Mutating a helical minibinder against methylglyoxal synthase

The target was methylglyoxal synthase, with this sequence: MKGQRNIGMVAHDERKEDLLDWVQHNLQALIPHRIFATGTTGGLLRQRFGDLTITPMKSGPLGGDQQLGSMIAEGRLDMLFFLIDPMAPHPHDVDIKALLRLAVLYNIPAAYNRSTADFLITSPFMTGEYIPEIKDYTPYVKRLGAK

The starting design was this 74-residue minibinder: SEIERELEREFRKVMEKGFRIFNALMREADEIYEARGGLSRADFRELERALDEAFDELDRELEREFREIERRAQ

A model of the two together, with the target as the first chain:
């Protein structure tokens, strides 16, 4: 659907208030989109923001991340937000790193901090047509085409 | 072009392998979590290392396949 994005949101328990604050600040920009949130954060978002379309992902330590990974691989997720506090003493988020590697491979936009999230949510590509190029074959095609 | 289609086909195989690596990592992390009730800092570092190594190998595989396609087209 043109202009409606499927947005993954990953927040662990210690980051929930940061995510909720960011969502509040960007509520109008988020209303047109579908939000897929991991952990108990999806429930809290639905409870606090009645104007948003939120699907809570599976409970459990890693179940929601597997669902997001499947959505990426199936082409059903358009972007990811990881609202991580960089001052956290030990950000041992193996699920976040794994999802970021998958997002890089599938070339979907991902934010790993609030500043990047702010840039993404204000992009014209949030509402306009955007089809990410998965891989740039130009170097290989250019060399072969020169012959 | 036929070459572009062949490159895309090989890259999609790599994408599927990347997804399988992701799933294997998540299963391993889940198994450790269930066995020990959590992930230690050492568990996290080992999983991260395994993830990085697997994706590095995937990058090398992609490079080999693309070079083979280029060689055949010359």
């Amino acid at each position: 659907m043109k202009g409606q994005r499927n947005i993954g949101m990953v927040a662990h328990d210690e980051r929930k208030e940061d995510l909720l604050d960011w969502v509040q600040h960007n509520l109008q920009a988020l209303i047109p989109h579908r939000i897929f949130a991991t952990g108990t954060t999806g429930g809290l978002l639905r409870q606090r923001f009645g104007d948003l379309t939120i699907t809570p992902m599976k409970s459990g330590p890693l179940g929601g991340d597997q669902q997001l990974g499947s959505m990426i691989a199936e082409g059903r997720l358009d972007m990811l937000f990881f609202l991580i506090d960089p001052m956290a003493p030990h950000p041992h988020d193996v699920d976040i790193k794994a999802l970021l590697r998958l997002a890089v491979l599938y070339n979907i936009p991902a934010a790993y901090n609030r500043s990047t999230a702010d840039f993404l949510i204000t992009s014209p590509f949030m509402t306009g047509e955007y089809i990410p190029e998965i891989k740039d074959y130009t170097p290989y095609v250019k060399r072969l085409g020169a012959k | 072009s036929e070459i572009e289609r062949e490159l895309e086909r090989e890259f999609r195989k790599v994408m599927e392998k990347g997804f399988r690596i992701f799933n294997a990592l998540m299963r391993e992390a889940d198994e450790i979590y269930e066995a020990r009730g959590g992930l230690s800092r050492a568990d996290f570092r080992e999983l991260e290392r395994a993830l990085d190594e697997a994706f590095d190998e995937l990058d090398r595989e992609l490079e080999r396949e693309f070079r083979e396609i280029e060689r055949r087209a010359q």

The site was a largely helical surface of the target, edged by loops. From the binder's first helix, Met15, Phe19 and Phe22 covered a mostly nonpolar patch including target Ala98, Leu102 and Leu105. From its second helix, Glu48 and Asp52 met the positive charges of target Lys97 and Arg101. Both ends of the binder lay along target Tyr137 to Leu144.

All structures and outcomes here were computed, and none was measured in a laboratory. Each trial mutated the running best and was compared with it. Residues numbered above 74 belong to the target, and lower numbers belong to the binder unless marked otherwise.

Trial 1. In the F44Y, E48D variant, predicted recognition of the target was poorer. Phe44 had rested against the target loop from His92 to Val94. Tyrosine, which adds a hydroxyl, left Asp93 but hydrogen bonded to His92 and the Pro91 backbone. The shorter Asp48 kept the salt bridge to Lys97 without the side-chain packing that glutamate had provided. These contacts did not clearly explain the decline, and the starting design remained the running best.

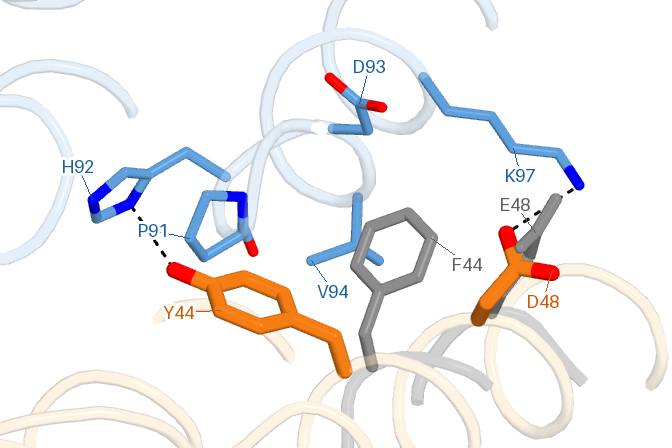
F44Y and E48D beside target Pro91 to Val94 and Lys97, with old side chains in gray, new ones in orange and target residues in blue. Throughout, dashed lines are the polar contacts of just the one model drawn; the text follows the consensus of the predictions, so the two can differ.

Trial 2. For the A29I, F44Y variant, the predicted binding affinity improved. Ala29, in the first helix, had only grazed target Leu62, whereas the larger isoleucine reached Val94 and Asp95. Tyr44 this time touched only Val94. Filling space beside a valine with a branched hydrocarbon was a plausible source of the gain, although A29I was never tested alone. Both mutations were carried forward.

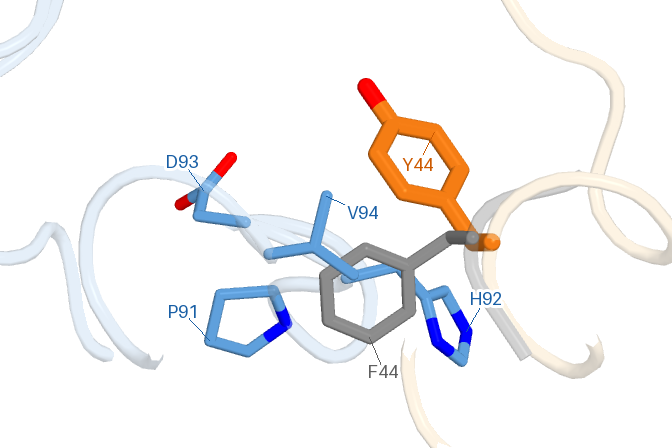
F44Y beside target Pro91, His92, Asp93 and Val94.

Trial 3. The D52Y, F66M variant was predicted to bind the target far worse. Asp52 had formed salt bridges with Lys97 and Arg101, while the uncharged tyrosine merely brushed Lys97. Farther along the second helix, Met66 kept the contact with Tyr140 but lost the one with Tyr137. Either loss could have mattered, and a new salt bridge from Asp59 to Arg101 evidently did not compensate. The variant was dropped.

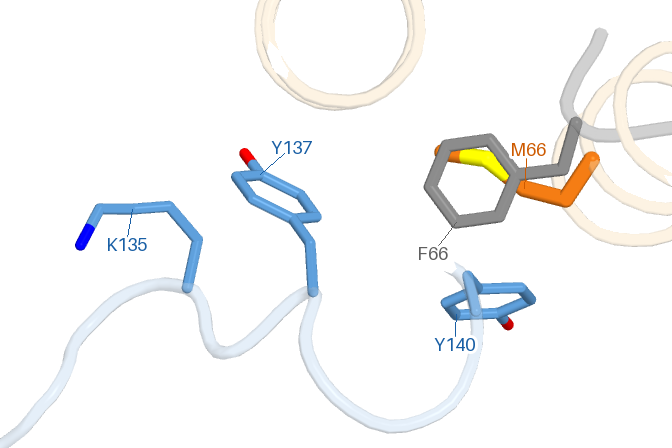
F66M beside target Lys135, Tyr137 and Tyr140.

Trial 4. In the F11Q, R41E, E48D variant, predicted recognition was intact. Gln11 gave up the phenylalanine's contact with Leu105 but stayed against Ile134 and Lys135, suggesting that this first-helix position did not need a ring. Residue 41 had no lasting contact with either charge, and Asp48 both touched Lys97 and kept its salt bridge. Elsewhere, Asp56 paired with Arg101 and Leu62 met Lys135. With no clear gain, the running best was unchanged.

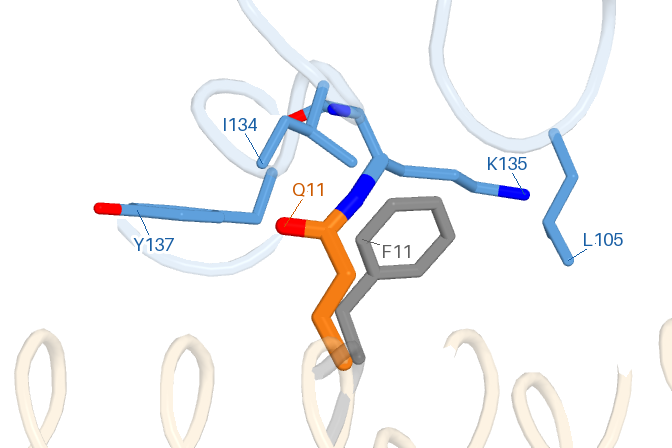
F11Q beside target Leu105, Ile134, Lys135 and Tyr137.

Trial 5. For the L51F, F66Y variant, the computed affinity declined. Leu51 had lain against Lys97 and Ala98, and the bulkier phenylalanine met Ala98 and Arg101 instead. Tyr66 retained Tyr137 and Tyr140. Elsewhere, Arg12 reached Ile134 and Phe55 reached Leu105, while Glu4 left Val141. This reshuffling offered no clear cause for the decline, and neither mutation was kept.

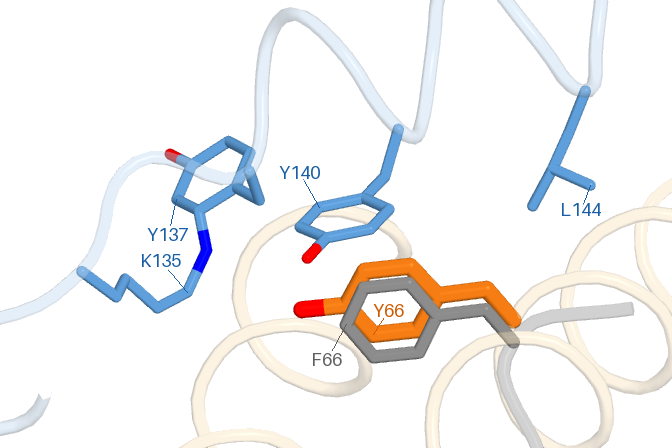
F66Y beside target Lys135, Tyr137, Tyr140 and Leu144.

Trial 6. The E4D, E63L variant bound the target worse in the prediction. Aspartate, one carbon shorter than glutamate, no longer reached Val141 from position 4. Leu63 found Gly145 where glutamate had held no regular contact, but Ile3 lost Leu144 and Glu70 lost its salt bridge to Arg143. The binder's two ends appeared to have loosened their hold, and the variant was set aside.

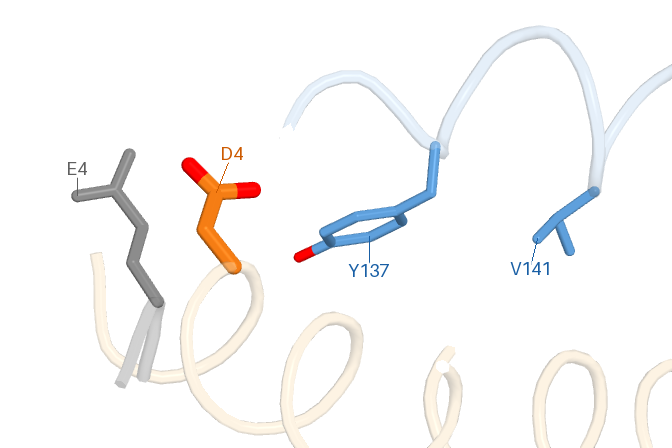
E4D beside target Tyr137 and Val141.

Trial 7. In the L7F, F11Q, R41E variant, modelled recognition was better. Phe7 kept the leucine's contacts with Tyr137 and Tyr140 and extended to Val141, placing a broad ring among aromatic and nonpolar neighbors. Gln11 touched only Ile134, and residue 41 still made no lasting contact. Glu4 met Tyr137 and Glu8 hydrogen bonded to it, although Ile3 left Leu144. Because F11Q and R41E had appeared in the neutral trial 4, L7F was the likeliest contributor, but it was not isolated. All three entered the running best.

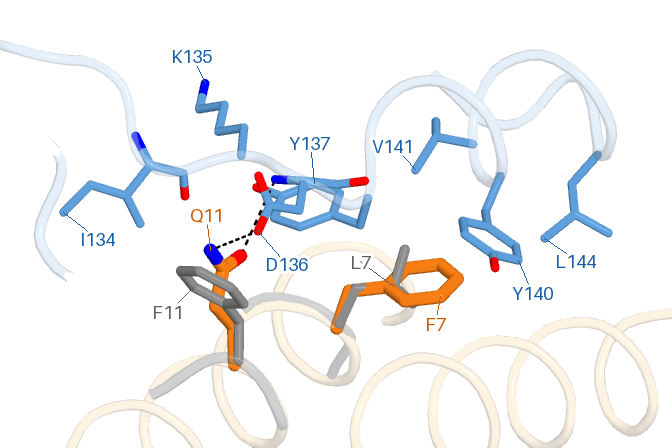
F11Q and L7F beside target Ile134 to Tyr137, Tyr140, Val141 and Leu144.

Trial 8. For the M15L, D30S variant, the expected affinity held steady. Leucine, similar to methionine in size and greasiness, preserved the contacts with Leu105, Tyr106 and Ile134, along with the backbone hydrogen bond to Tyr106. Ser30 just skimmed target Pro61, where aspartate had lacked a consistent partner. Gln11, Leu39 and Tyr44 picked up contacts, while Phe19 lost Leu102. The running best stayed as it was.

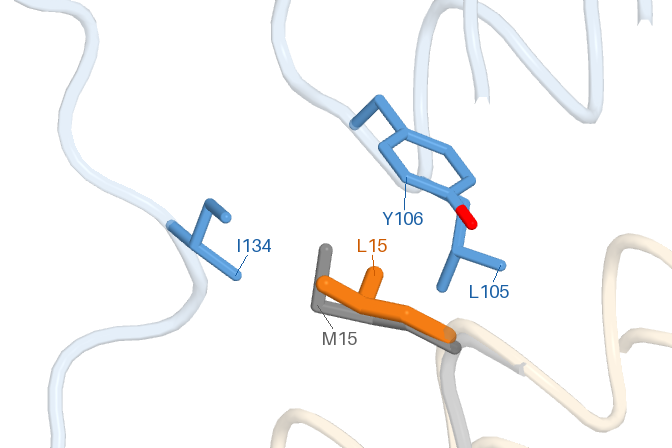
M15L beside target Leu105, Tyr106 and Ile134.

Trial 9. The F7I, L25F variant was predicted to bind worse. Ile7 held Tyr137 but fell short of Tyr140 and Val141, and Glu4 also slipped off Tyr137. Phe25 settled against Val94 and Ala98, which leucine had hardly reached, while Ile3 regained Leu144 and Gln11 met Tyr137. The decline despite those gains fitted the idea that position 7 benefited from a ring, though a cost from Phe25 could not be excluded. Both mutations were discarded.

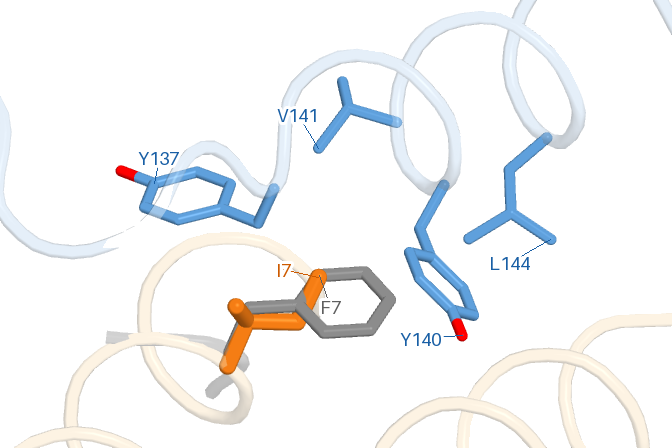
F7I beside target Tyr137, Tyr140, Val141 and Leu144.

Trial 10. In the M15I, M26W, A73V variant, predicted recognition was far poorer. Met15 had touched Leu105, Tyr106 and Ile134, Met26 had lain against target Gln66 and Asp95, and Ala73 had met Leu144. The variant could not be placed reliably, so its new contacts were unknown. Tryptophan may have been too bulky, or the beta-branched isoleucine and valine may have suited their helices poorly. None was retained.

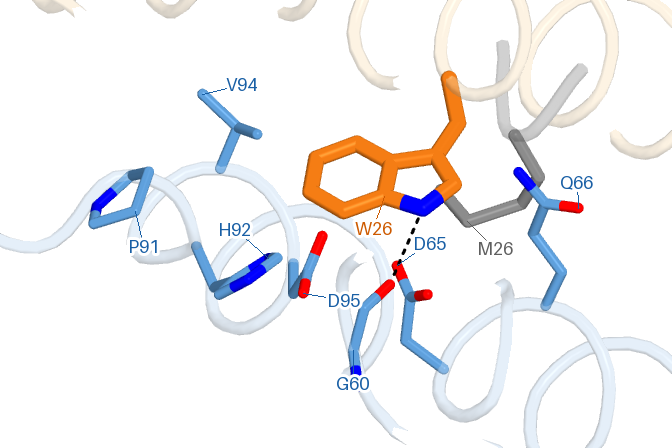
M26W beside target Gly60, Asp65, Gln66, Pro91, His92, Val94 and Asp95.

Trial 11. For the Y44K, F66L variant, the modelled affinity was about the same. Lys44 left Pro91 and His92 but stayed against Val94 and hydrogen bonded to the His90 backbone. Leu66 kept Tyr137 and Tyr140, exchanging Asp136 for Lys135. Phe7 gained a backbone hydrogen bond to Tyr137 and Phe55 reached Leu105, while Glu4 and Glu8 lost Tyr137. Neither mutated position seemed to require an aromatic ring, but the running best was not displaced.

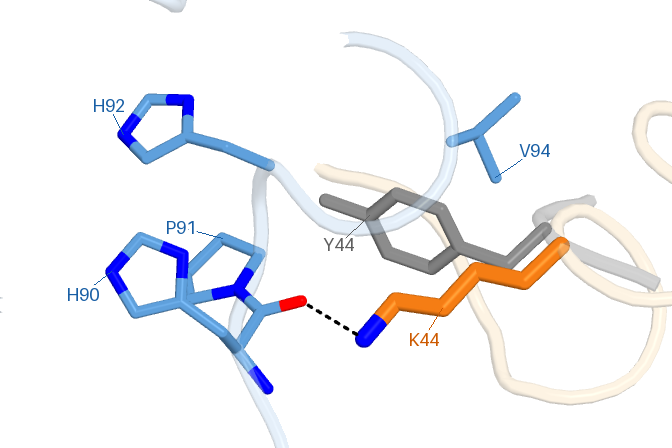
Y44K beside target His90, Pro91, His92 and Val94.

Trial 12. The F55D, E70Y variant was expected to bind far worse. Phe55 had lain against Arg101, and Glu70 had touched Tyr140 and Leu144 while forming a salt bridge with Arg143. No dependable binding position emerged for the variant. Although aspartate might seem a natural partner for arginine, it removed a broad nonpolar surface, and tyrosine removed the charge facing Arg143. Either could have been responsible, and both were abandoned.

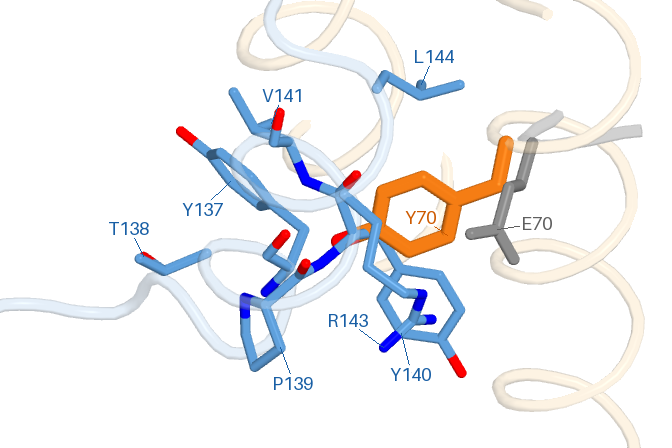
E70Y, overlaid on the earlier design's pose, beside target Tyr137 to Val141, Arg143 and Leu144.

Trial 13. In the N23D, Y33R, D52L variant, computed recognition was far poorer. Asn23 had only brushed target Gln66, Tyr33 had covered target Pro61 and Leu62, and Asp52 had paired with Lys97 and Arg101. The variant's placement was too uncertain to yield contacts. As in trial 3, a large decline accompanied the loss of the acid at 52, though putting a charge against the nonpolar loop residues could also have hurt. The running best stood.

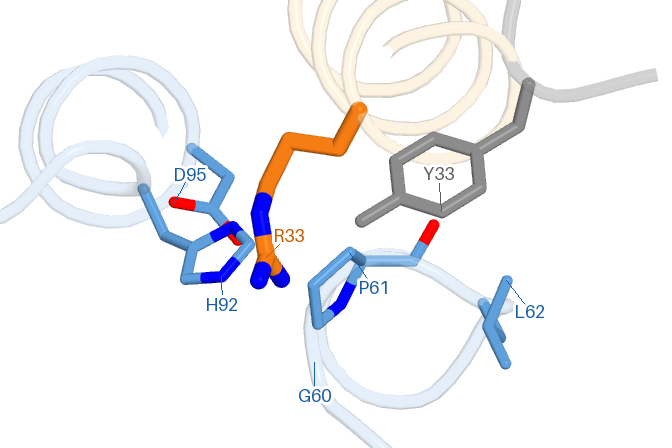
Y33R, overlaid on the earlier design's pose, beside target Gly60, Pro61, Leu62, His92 and Asp95.

Trial 14. For the Q11L, M15L variant, the predicted affinity held steady. Leu11 added Lys135 to the glutamine's contact with Ile134. Leu15 again reproduced the methionine's interactions, and Phe19 again lost Leu102. Position 11 thus appeared to accept polar and nonpolar side chains alike. Neither mutation was carried forward.

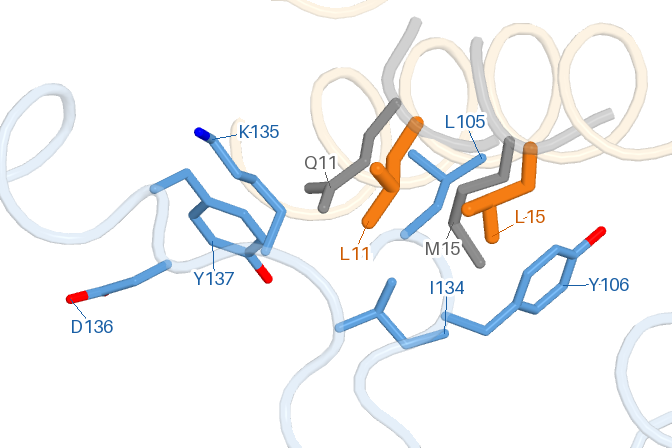
M15L and Q11L beside target Leu105, Tyr106 and Ile134 to Tyr137.

Trial 15. The F7Y, F22S variant bound far worse in the model. Tyr7 preserved the contacts with Tyr137, Tyr140 and Val141. Phe22 had spanned target Asp65, Gln66, Gly69, Ala98, Leu99 and Leu102, whereas the small, polar serine reached only Ala98 and Leu102, with a hydrogen bond to the Ala98 backbone. Emptying this central space was the more likely cause, and new contacts from Met26, Asp30 and Asp59 did not make up for it. The variant was dropped.

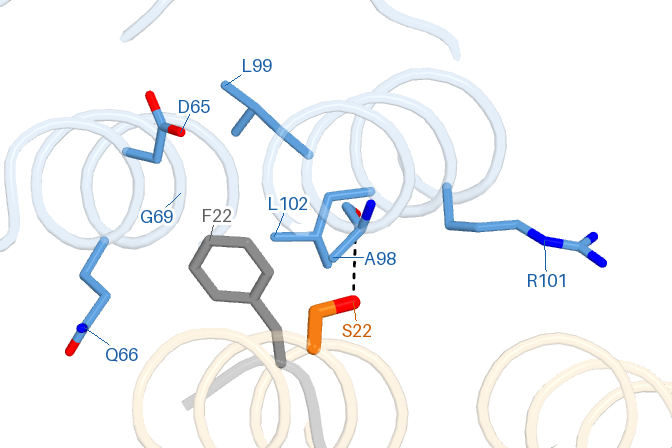
F22S beside target Asp65, Gln66, Gly69, Ala98, Leu99, Arg101 and Leu102.

Trial 16. In the L62A, E63D variant, predicted recognition was better. Ala62 gave up the leucine's faint contact with Asp136. Glu63 had scarcely met Tyr140, but the shorter aspartate hydrogen bonded to it. Glu4 gained a salt bridge to Lys135, Phe7 reached Leu144 and Gln11 met Tyr137, while Glu8 lost its hydrogen bond to Tyr137 and Glu70 left Tyr140. Trimming the two side chains may have let this region seat more closely, though their effects were not separated. Both were kept.

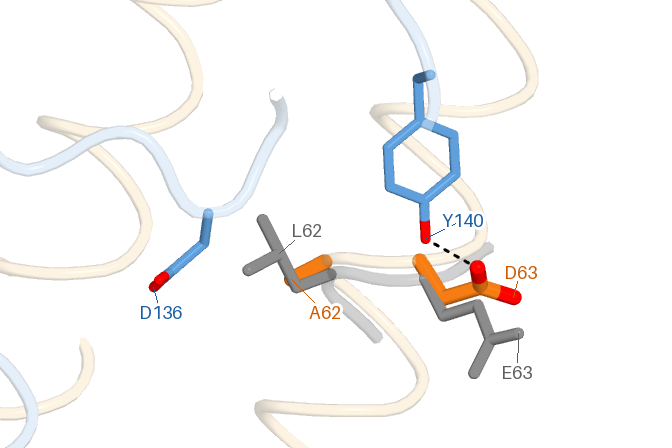
E63D and L62A beside target Asp136 and Tyr140.

The trial 16 design was the overall best, carrying L7F, F11Q, A29I, R41E, F44Y, L62A and E63D. It had a confidently modelled interface and was predicted to bind far better than the starting design.

Its sequence was: SEIEREFEREQRKVMEKGFRIFNALMREIDEIYEARGGLSEADYRELERALDEAFDELDREADREFREIERRAQ

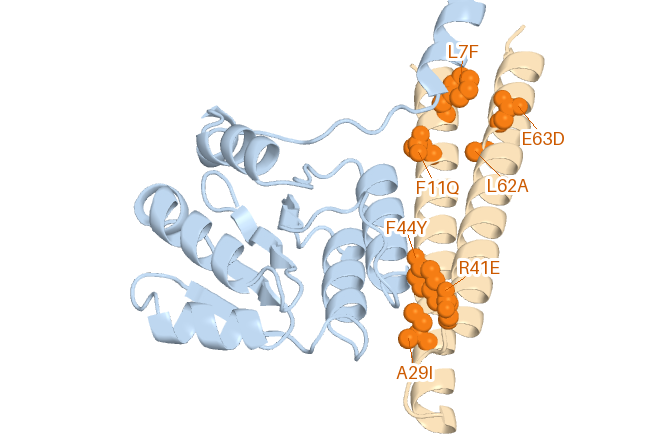
The final complex, with the target in pale blue, the binder in pale orange and the side chains that differ from the start as orange spheres.

Since mutations always came in groups, the lessons for individual positions remained inferences. The predictions favored a nonpolar face on the first helix: a ring at 7 against Tyr137, Tyr140 and Val141, methionine or leucine at 15 against Leu105 and Tyr106, Phe22 over Ala98, Leu99 and Leu102, and isoleucine at 29 beside Val94. Phe19, Met26 and Tyr33 completed that face. On the second helix, they favored acids at 48 and 52 for Lys97 and Arg101, Asp63 for Tyr140 and Glu70 for Arg143, with Leu51, Phe55 and phenylalanine or leucine at 66 supplying the packing. Positions 11, 41 and 44 were more permissive.

The changes to avoid, according to the predictions, were shrinking Phe22, removing the charge at 52 or 70, putting charges in place of Tyr33 or Phe55, and adding bulk at 26 or 51. New hydrogen bonds or salt bridges elsewhere were no guarantee of better predicted binding, especially when central packing had been lost.